The target is a DUF4242 domain-containing protein from Arenimonas sp. SCN 70-307, possibly just one domain of it. The binder is a nanobody (VHH).

Target sequence: MPQYLIEREIPGAGSMSGEQLRDASRHSNDVLAQLGPEIQWVHSYVAGDKIYCVYNAPSEDLIRSHAEKSGFPANRITPVSAVINPATAK

Starting binder: QVQLQESGGGSVQAGGSLTLSCAASGYTKSIVAMGWFRQAPGKENEGVAAIHTYINLTTYADSVKGRFTISRDNAKDTVYLRMNSLKPEDTAIYYCASLRIFTFDEAEVKYWGQGTQVTVSS

This is the structural model for those sequences.
Amino acid sequence: MPQYLIEREIPGAGSMSGEQLRDASRHSNDVLAQLGPEIQWVHSYVAGDKIYCVYNAPSEDLIRSHAEKSGFPANRITPVSAVINPATAK
Amino acid sequence: QVQLQESGGGSVQAGGSLTLSCAASGYTKSIVAMGWFRQAPGKENEGVAAIHTYINLTTYADSVKGRFTISRDNAKDTVYLRMNSLKPEDTAIYYCASLRIFTFDEAEVKYWGQGTQVTVSS
């Protein structure tokens, strides 16, 4: 299944409280439940004025549907070519 | 399918306060974010504040941070803009807007209110 990196411009994202992050996560999960099992949220990094999300999906269409239903921007959607880490050297 | 009605505009001296209200009616369940924009004489429309409908997330233009507060009434389809420490530079027509996403991008506005005048005198 293809993997995508989504950049979301959200001013003040890095200053969101734990309660705000929990609420945003719950809201995202509610939207994902409506869209079905073919779109999967892997994790996100919240830093500065952006949220960087990693999703598995068959196409960008489901990622854009999630963004529209959740009310969060999807400013840039980029297919992930590879994931590397220290173990990749082995 | 959504109508937005602003109220609370008027004239005030510099340093004063006003609170704007925006009541939404119609198919309001489709609203995911709301915001305030303003247009001063001879200037482009600019985003002032925005709020996400489903979570407690707000954003402000740098020029109004610390002075303006956007809020939403949990029991109503109403958004407020509390404006404190008003300056003559805040003089503008203020528009309520419903947004497709949480942003200051005018292209993402789905419905506009009619606008309300705020005038701040020295």
């Amino acid at each position: 299944m293809p993997q995508y990196l989504i950049e979301r411009e959200i001013p003040g994202a890095g200053s969101m409280s734990g309660e705000q992050l929990r609420d945003a996560s719950r809201h995202s999960n509610d939207v994902l439940a409506q869209l079905g099992p073919e779109i999967q949220w892997v994790h996100s990094y919240v830093a500065g004025d952006k949220i960087y999300c990693v999703y598995n999906a068959p196409s960008e269409d489901l990622i854009r549907s999630h963004a529209e239903k959740s009310g969060f921007p999807a400013n840039r959607i980029t297919p992930v070519s590879a994931v590397i880490n220290p173990a990749t050297a082995k | 399918q959504v109508q937005l009605q602003e109220s609370g505009g008027g004239s005030v001296q510099a340093g004063g306060s006003l609170t704007l209200s925006c009541a939404a009616s119609g198919y309001t369940k489709s609203i995911v974010a709301m915001g305030w924009f303003r247009q001063a004489p001879g200037k482009e429309n600019e985003g002032v504040a925005a709020i996400h409908t489903y979570i407690n997330l707000t954003t402000y233009a740098d020029s109004v941070k610390g002075r303006f507060t956007i809020s939403r009434d949990n029991a109503k389809d109403t958004v407020y803009l509390r404006m404190n420490s008003l300056k003559p530079e805040d003089t503008a027509i203020y528009y309520c807007a419903s947004l497709r996403i949480f942003t200051f991008d005018e292209a993402e506005v789905k419905y506009w209110g009619q606008g309300t005048q705020v005038t701040v005198s020295s």

Numbering runs sequentially along each chain, with no antibody scheme. The site draws on three parts of the target: Glu9, Ile10, Pro11 and Met16 in a strand and the following loop; a helix bearing Gln20, Asp23, Ala24 and His27; and helical Ala67 to Ser70, leading into the loop residues Gly71, Phe72 and Pro73.

All structures and binding changes here are computational predictions, not experimental observations. Each variant makes one or more swaps in the baseline, the best binder so far, and is compared with it.

## Variant 1: H52I

Binder His52, in CDR2, hydrogen-bonds to the backbone of target Ser70 and rests against Gly71 and Phe72. With H52I, computed binding is essentially unchanged, and the baseline stays. Ile52 keeps only the Phe72 contact, but binder Tyr54 takes over the bond to target Ser70, which may compensate.

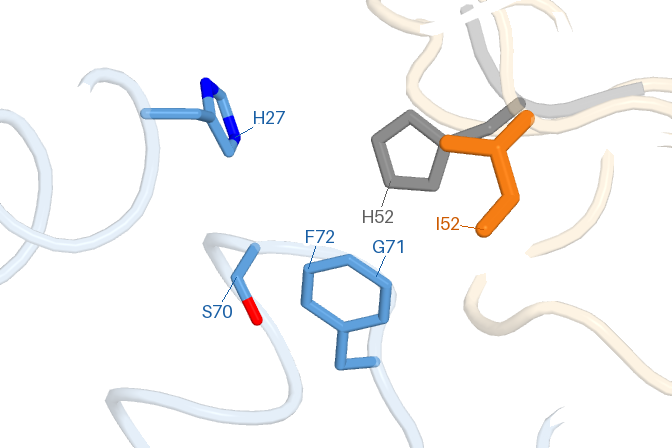
H52I beside target His27, Ser70, Gly71 and Phe72, with the old side chain gray, the new one orange and target residues blue. Throughout, dashed lines are the polar contacts of just the one model drawn; a bond that most other predictions lack is treated as absent in the text.

## Variant 2: L57D

L57D puts a carboxylate in CDR2, where leucine touches target Ile10 and Met16. Computed binding goes down. The variant cannot be placed reliably, so its contacts are unknown, but a charge is probably costly to bury against these nonpolar side chains.

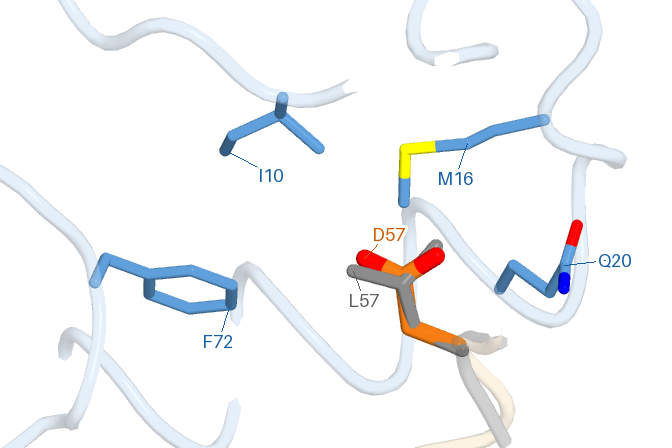
L57D overlaid on the baseline pose, with target Ile10, Met16, Gln20 and Phe72.

## Variant 3: I101Y

In CDR3, I101Y replaces an isoleucine lying against target Gly71, Phe72 and Pro73. Computed binding goes up sharply, making this the baseline. Tyr101 keeps those partners and reaches target Ala67 and Glu68, while binder Phe102 gains target Pro11. The long, flat side chain likely helps by covering the loop and helix end together.

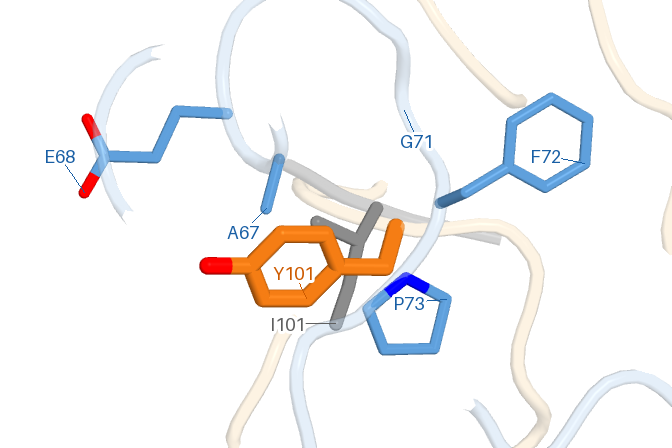
I101Y with target Ala67, Glu68, Gly71, Phe72 and Pro73.

## Variant 4: V32Y

V32Y enlarges a CDR1 valine that touches target Gly71. The swap sends computed binding down. Tyr32 adds target Glu68 and Lys69, and binder Ile55 gains target His27, but binder Tyr101 loses Glu68. The two tyrosines may compete for the same helix end.

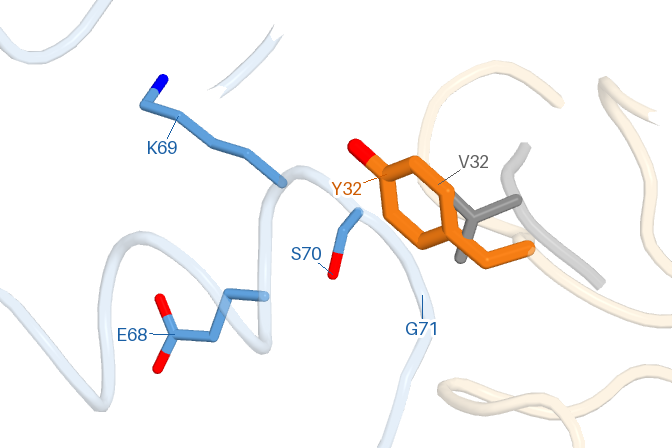
V32Y with target Glu68, Lys69, Ser70 and Gly71.

## Variant 5: Y101V

Y101V trades the ring spanning target Ala67, Glu68 and Gly71 to Pro73 for a short, branched side chain. Computed binding drops. Val101 holds the loop but misses the helix, and binder Phe102 loses target Pro11. This suggests that tyrosine's reach matters.

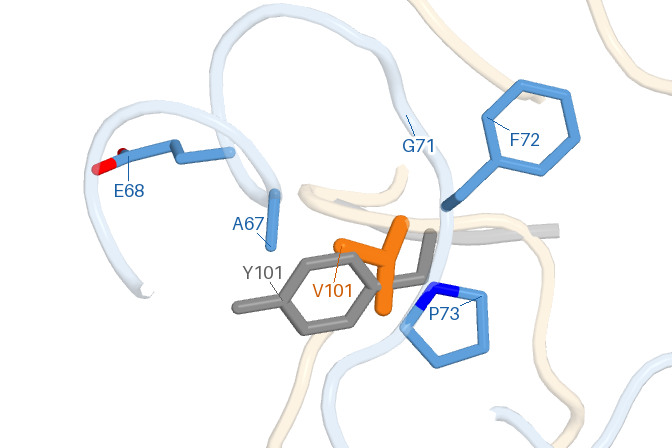
Y101V with target Ala67, Glu68, Gly71, Phe72 and Pro73.

## Variant 6: H52V

Binder His52 bonds to the target's Ser70 backbone and touches its Phe72. With H52V, computed binding goes down. Val52 only grazes target His27 and Ser70. Binder Ile55 exchanges target Ala24 and Phe72 for His27, and binder Asn56 loses its backbone hydrogen bond to target Gln20. Unlike isoleucine, valine may be too small to keep CDR2 seated.

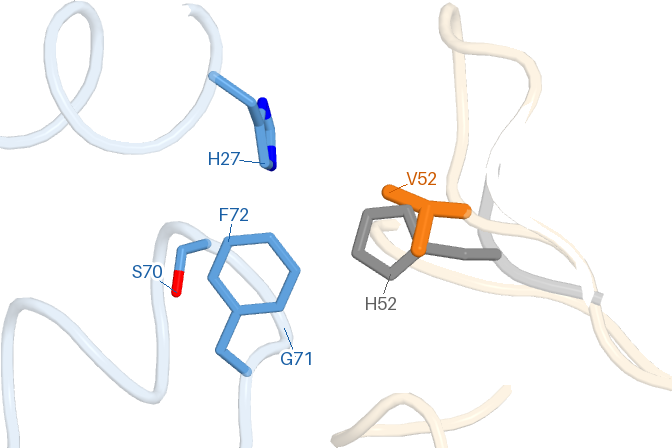
H52V with target His27, Ser70, Gly71 and Phe72.

## Variant 7: Y101L

Y101L puts leucine where tyrosine covers target Ala67, Glu68 and the adjoining loop. Computed binding falls steeply. Leu101 retains only Gly71 and Pro73; binder His52 also loses target Phe72, and binder Phe102 loses target Pro11. New contacts from binder Ile55, Thr59 and Phe104 do not make up for this, so hydrophobicity alone seems insufficient at 101.

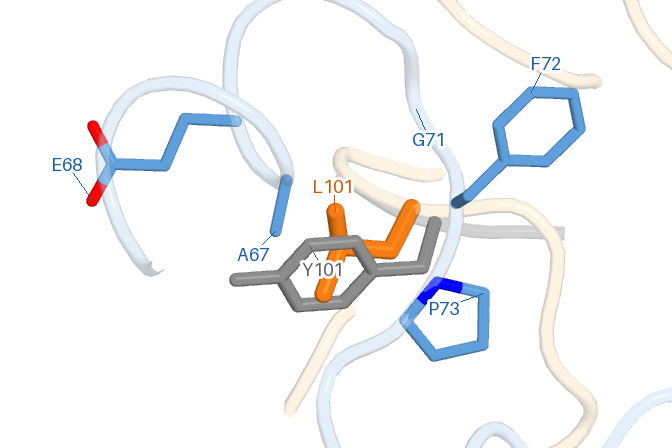
Y101L with target Ala67, Glu68, Gly71, Phe72 and Pro73.

## Variant 8: T53S and F102Y

T53S trims a CDR2 residue with no lasting target contact. F102Y adds a hydroxyl to a CDR3 residue that touches target Ile10 and Pro11 and bonds to Gly71, backbone to backbone. Computed binding goes up, and both swaps enter the baseline. Ser53 has no stable partner either, while Tyr102 keeps Ile10 and the bond but loses Pro11. These contacts do not explain the gain, and neither swap can be credited alone.

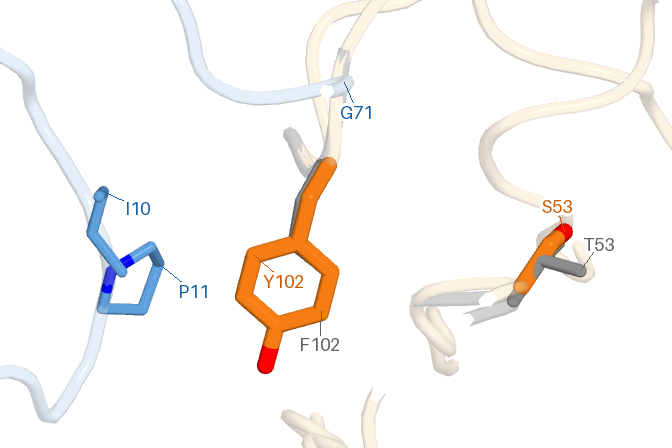
F102Y and T53S with target Ile10, Pro11 and Gly71.

## Variant 9: L57V and Y102W

L57V shortens a leucine now lying against target Met16 and Phe72, and Y102W enlarges the ring on target Ile10. Together they bring computed binding down. Val57 touches only target Gln20, while Trp102 keeps tyrosine's contacts and adds Met16 and Phe72. Despite other new contacts, target Glu68 loses both its salt bridge to binder Arg100 and its packing with binder Tyr101, which may outweigh the gains.

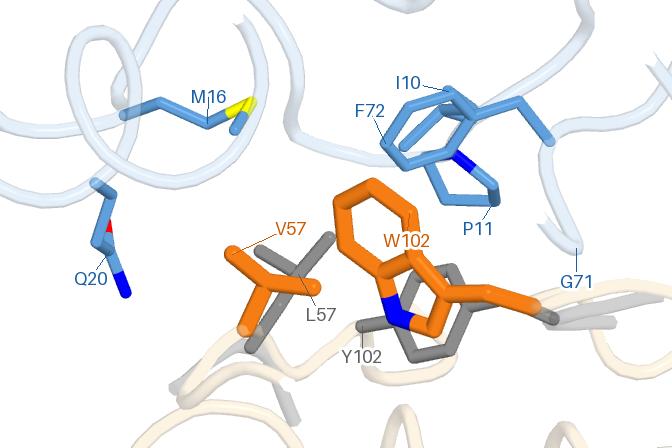
Y102W and L57V with target Ile10, Pro11, Met16, Gln20, Gly71 and Phe72.

## Variant 10: L57W and Y102V

L57W adds bulk where leucine meets target Met16 and Phe72, while Y102V removes the ring beside target Ile10. Computed binding goes far down, and no dependable pose emerges. Crowding at 57 and lost packing at 102 are both plausible, but cannot be separated.

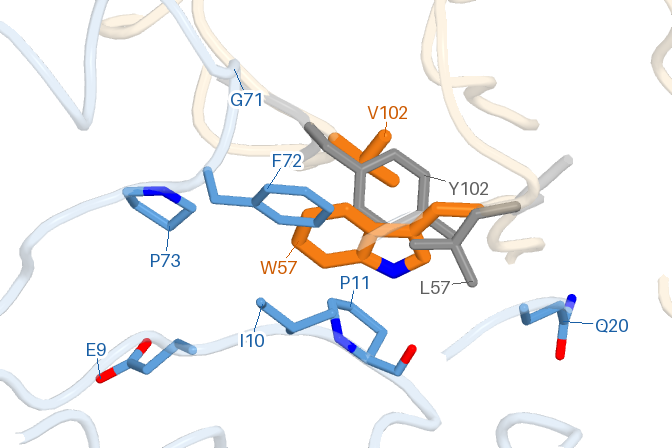
L57W and Y102V overlaid on the baseline pose, with target Glu9, Ile10, Pro11, Gln20, Gly71, Phe72 and Pro73.

## Variant 11: L57T and Y101S

L57T and Y101S put small polar residues in place of the leucine on target Met16 and Phe72 and the tyrosine spanning the target's helix end and loop. The result is a large drop in computed binding. The pose is uncertain, though earlier swaps at 101 make the missing ring a likely contributor.

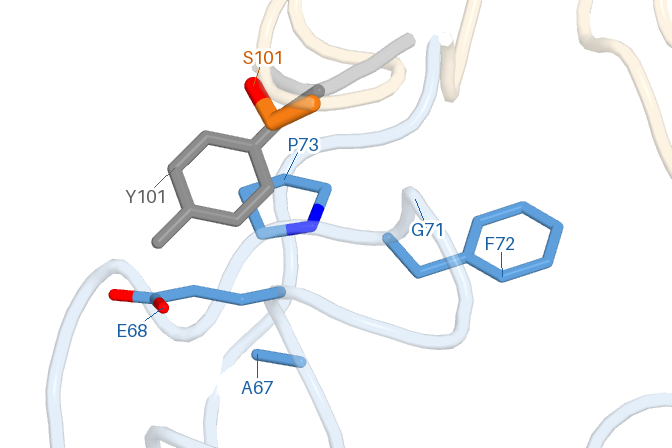
Y101S overlaid on the baseline pose, with target Ala67, Glu68, Gly71, Phe72 and Pro73.

## Variant 12: Y102W

Y102W alone replaces the tyrosine that touches target Ile10 and shares a backbone bond with Gly71. Computed binding goes down sharply. Trp102 keeps both interactions and adds target Pro11, so the contacts do not account for the loss. The milder drop alongside L57V hints that room for the larger ring is limited.

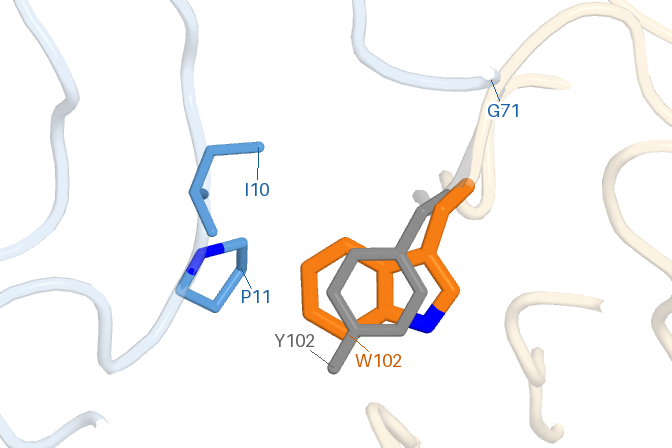
Y102W with target Ile10, Pro11 and Gly71.

## Variant 13: H52Y and I55D

H52Y enlarges the histidine at target Ser70 and Phe72, and I55D replaces an isoleucine nestled against target Asp23, Ala24 and Phe72. Computed binding falls a long way, with no trustworthy placement of the binder. Asp55 could repel target Asp23, or Tyr52 could crowd the interface.

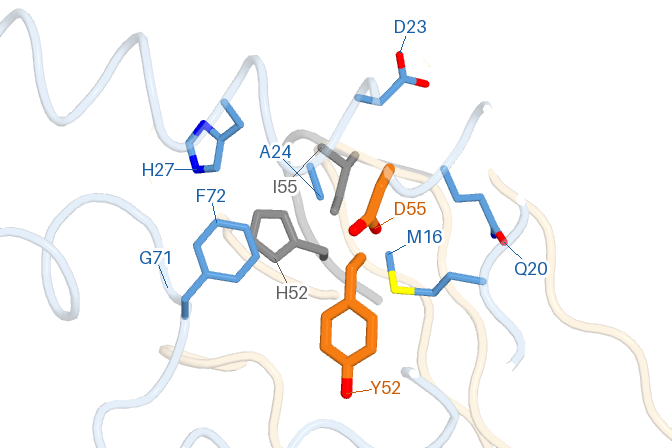
I55D and H52Y with target Met16, Gln20, Asp23, Ala24, His27, Gly71 and Phe72.

## Variant 14: L57I and T103P

L57I moves the branch point of the side chain on target Met16 and Phe72. T103P replaces a CDR3 threonine with no persistent target contact. Computed binding goes up, and the baseline takes both swaps. Ile57 keeps Phe72 and exchanges Met16 for target Gln20, while Pro103 meets target Pro11. Proline may stiffen CDR3 and isoleucine may fit better, but their shares are unknown.

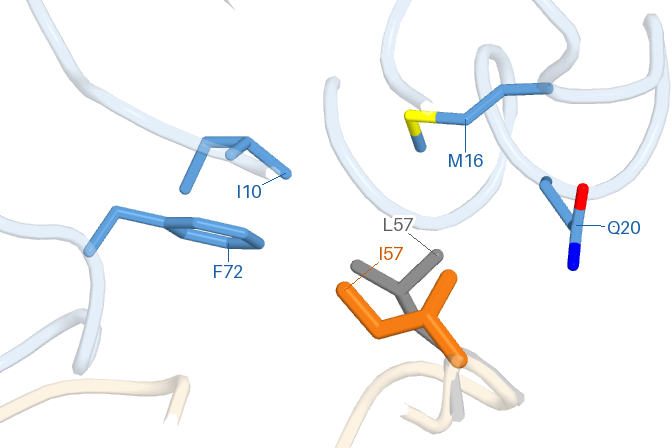
L57I with target Ile10, Met16, Gln20 and Phe72.

## Variant 15: Y101A

Y101A leaves just a methyl where tyrosine covers target Ala67, Glu68 and Gly71 to Pro73. Computed binding drops heavily. Ala101 holds no steady contact and the binder shifts: its Val32 leaves target Gly71, and its Ile55 moves to target Ile10, ceding Asp23 and Ala24 to binder Tyr54. The ring at 101 appears to anchor the whole pose.

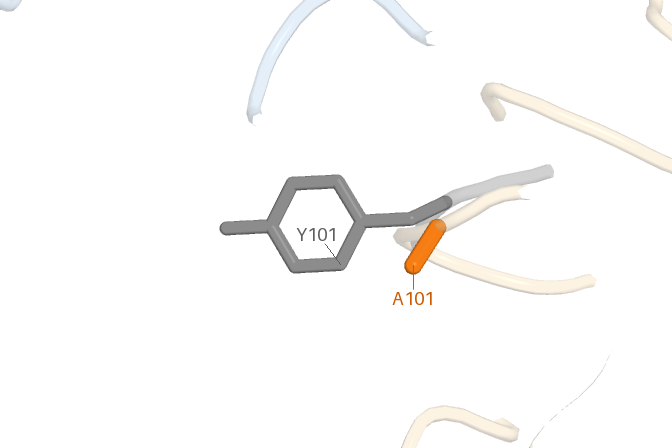
Y101A with the old binder overlaid on the new pose and no target residue near enough to draw.

## Variant 16: V32L and I57L

V32L lengthens the valine on target Gly71, and I57L restores leucine where isoleucine touches target Gln20 and Phe72. This pair takes computed binding far down. Leu32 adds target Lys69, Leu57 returns to target Met16 and Phe72, and binder Thr59 loses target Pro11. As with V32Y, extra bulk at 32 may be unwelcome, although the reversion could also contribute.

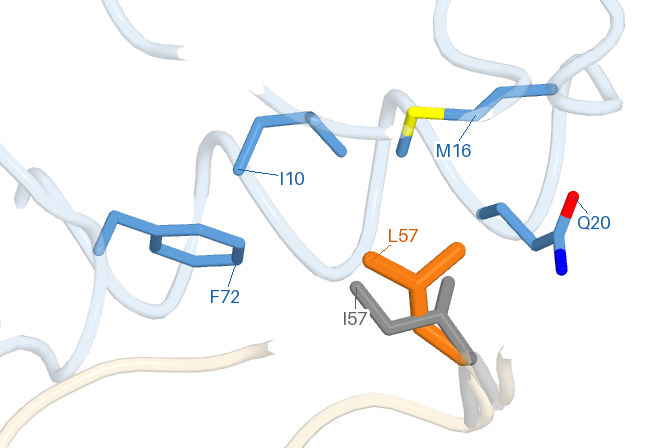
I57L with target Ile10, Met16, Gln20 and Phe72.

## Variant 17: I57R and R100S

I57R brings a charge to the position touching target Gln20 and Phe72, while R100S removes the arginine paired with target Glu68. Computed binding goes down steeply. Ser100 has no stable partner, and Arg57 bonds to the target's Gly71 backbone and touches its Pro73. The binder shifts much as with Y101A. The lost salt bridge, the long new side chain or both could be responsible.

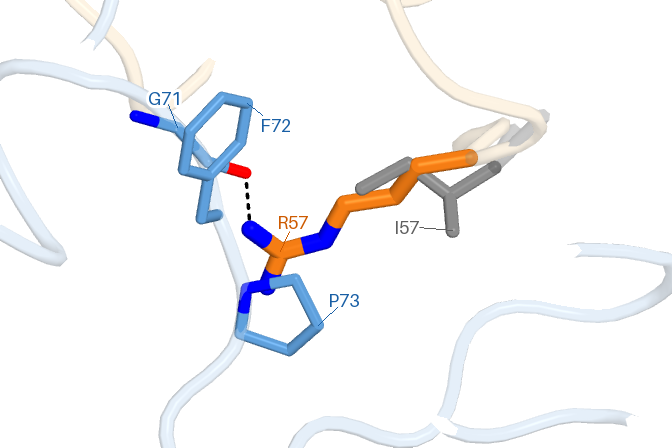
I57R with target Gly71, Phe72 and Pro73, the old binder overlaid on the new pose.

## Variant 18: I57Y

I57Y sets an aromatic ring where isoleucine meets target Gln20 and Phe72. A large fall in computed binding follows. Tyr57 touches target Pro73 instead, while binder Thr59 and Tyr102 lose target Pro11 and Ile10, respectively. The ring seems too large for isoleucine's place.

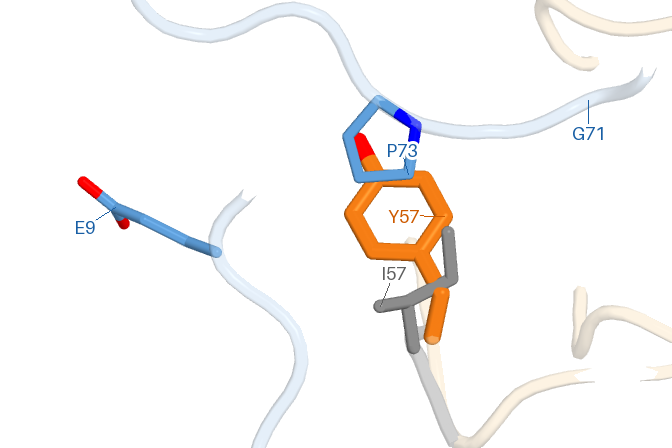
I57Y with target Glu9, Gly71 and Pro73, the old binder overlaid on the new pose.

## Variant 19: Y101I and Y102F

Y101I and Y102F restore the starting residues where tyrosines cover the target's helix end, adjoining loop and Ile10. Computed binding goes far down. Ile101 makes no lasting contact, and Phe102 only brushes target Gly71. Binder Arg100 loses its salt bridge, and binder Thr59 leaves target Pro11. The single swaps at 101 point to that position as a likely cause, without excluding 102.

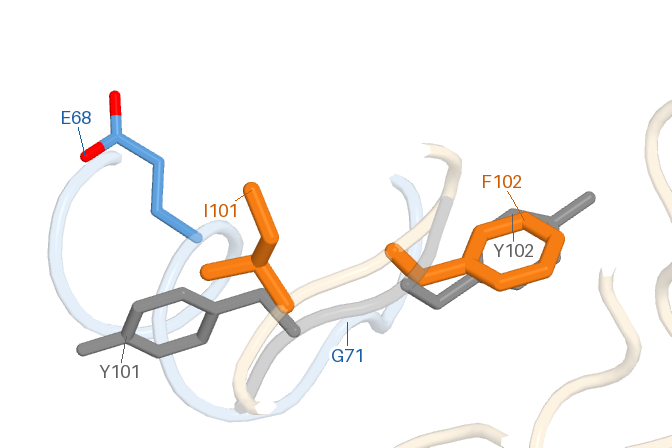
Y101I and Y102F with target Glu68 and Gly71, the old binder overlaid on the new pose.

## The final design

The best design is variant 14, carrying T53S, L57I, I101Y, F102Y and T103P. Its computed binding is far above the starting binder's, and its interface is predicted with confidence.

Final binder: QVQLQESGGGSVQAGGSLTLSCAASGYTKSIVAMGWFRQAPGKENEGVAAIHSYINITTYADSVKGRFTISRDNAKDTVYLRMNSLKPEDTAIYYCASLRYYPFDEAEVKYWGQGTQVTVSS

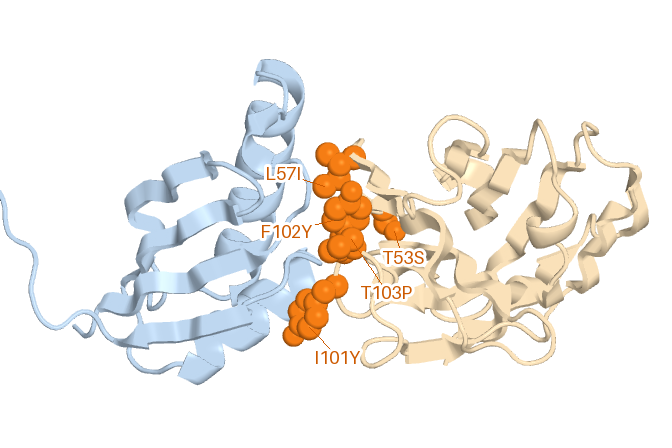
The final complex, with the target pale blue, the binder pale orange and side chains that differ from the start as orange spheres.

## What the target wants

The predictions most clearly favor tyrosine at binder position 101, bridging target Ala67 and Glu68 and the Gly71 to Pro73 loop. Beside it in the best design, Arg100 pairs with target Glu68, Tyr102 touches target Ile10 and bonds through its backbone to Gly71, and Pro103 meets target Pro11. Tyr102 is favored jointly with Ser53, and Pro103 jointly with Ile57.

In CDR2, the predictions favor medium-sized nonpolar side chains around target Phe72, supplied by Ile55 and Ile57. Binder His52 bonds to target Ser70, though isoleucine does about as well in the starting design. Binder Tyr54, Asn56 and Thr59 complete the interface at target His27, Gln20 and Pro11, and a compact Val32 in CDR1 suits target Gly71.

The modelled losses argue against smaller aliphatic residues at binder 101, tryptophan at 102, valine at 52, added bulk at 32, and charged or aromatic residues at 57. Aspartate at 55 and removal of Arg100 also look unfavorable, on the evidence of paired swaps only. Extra contacts alone do not ensure better computed binding, especially when existing ones are displaced.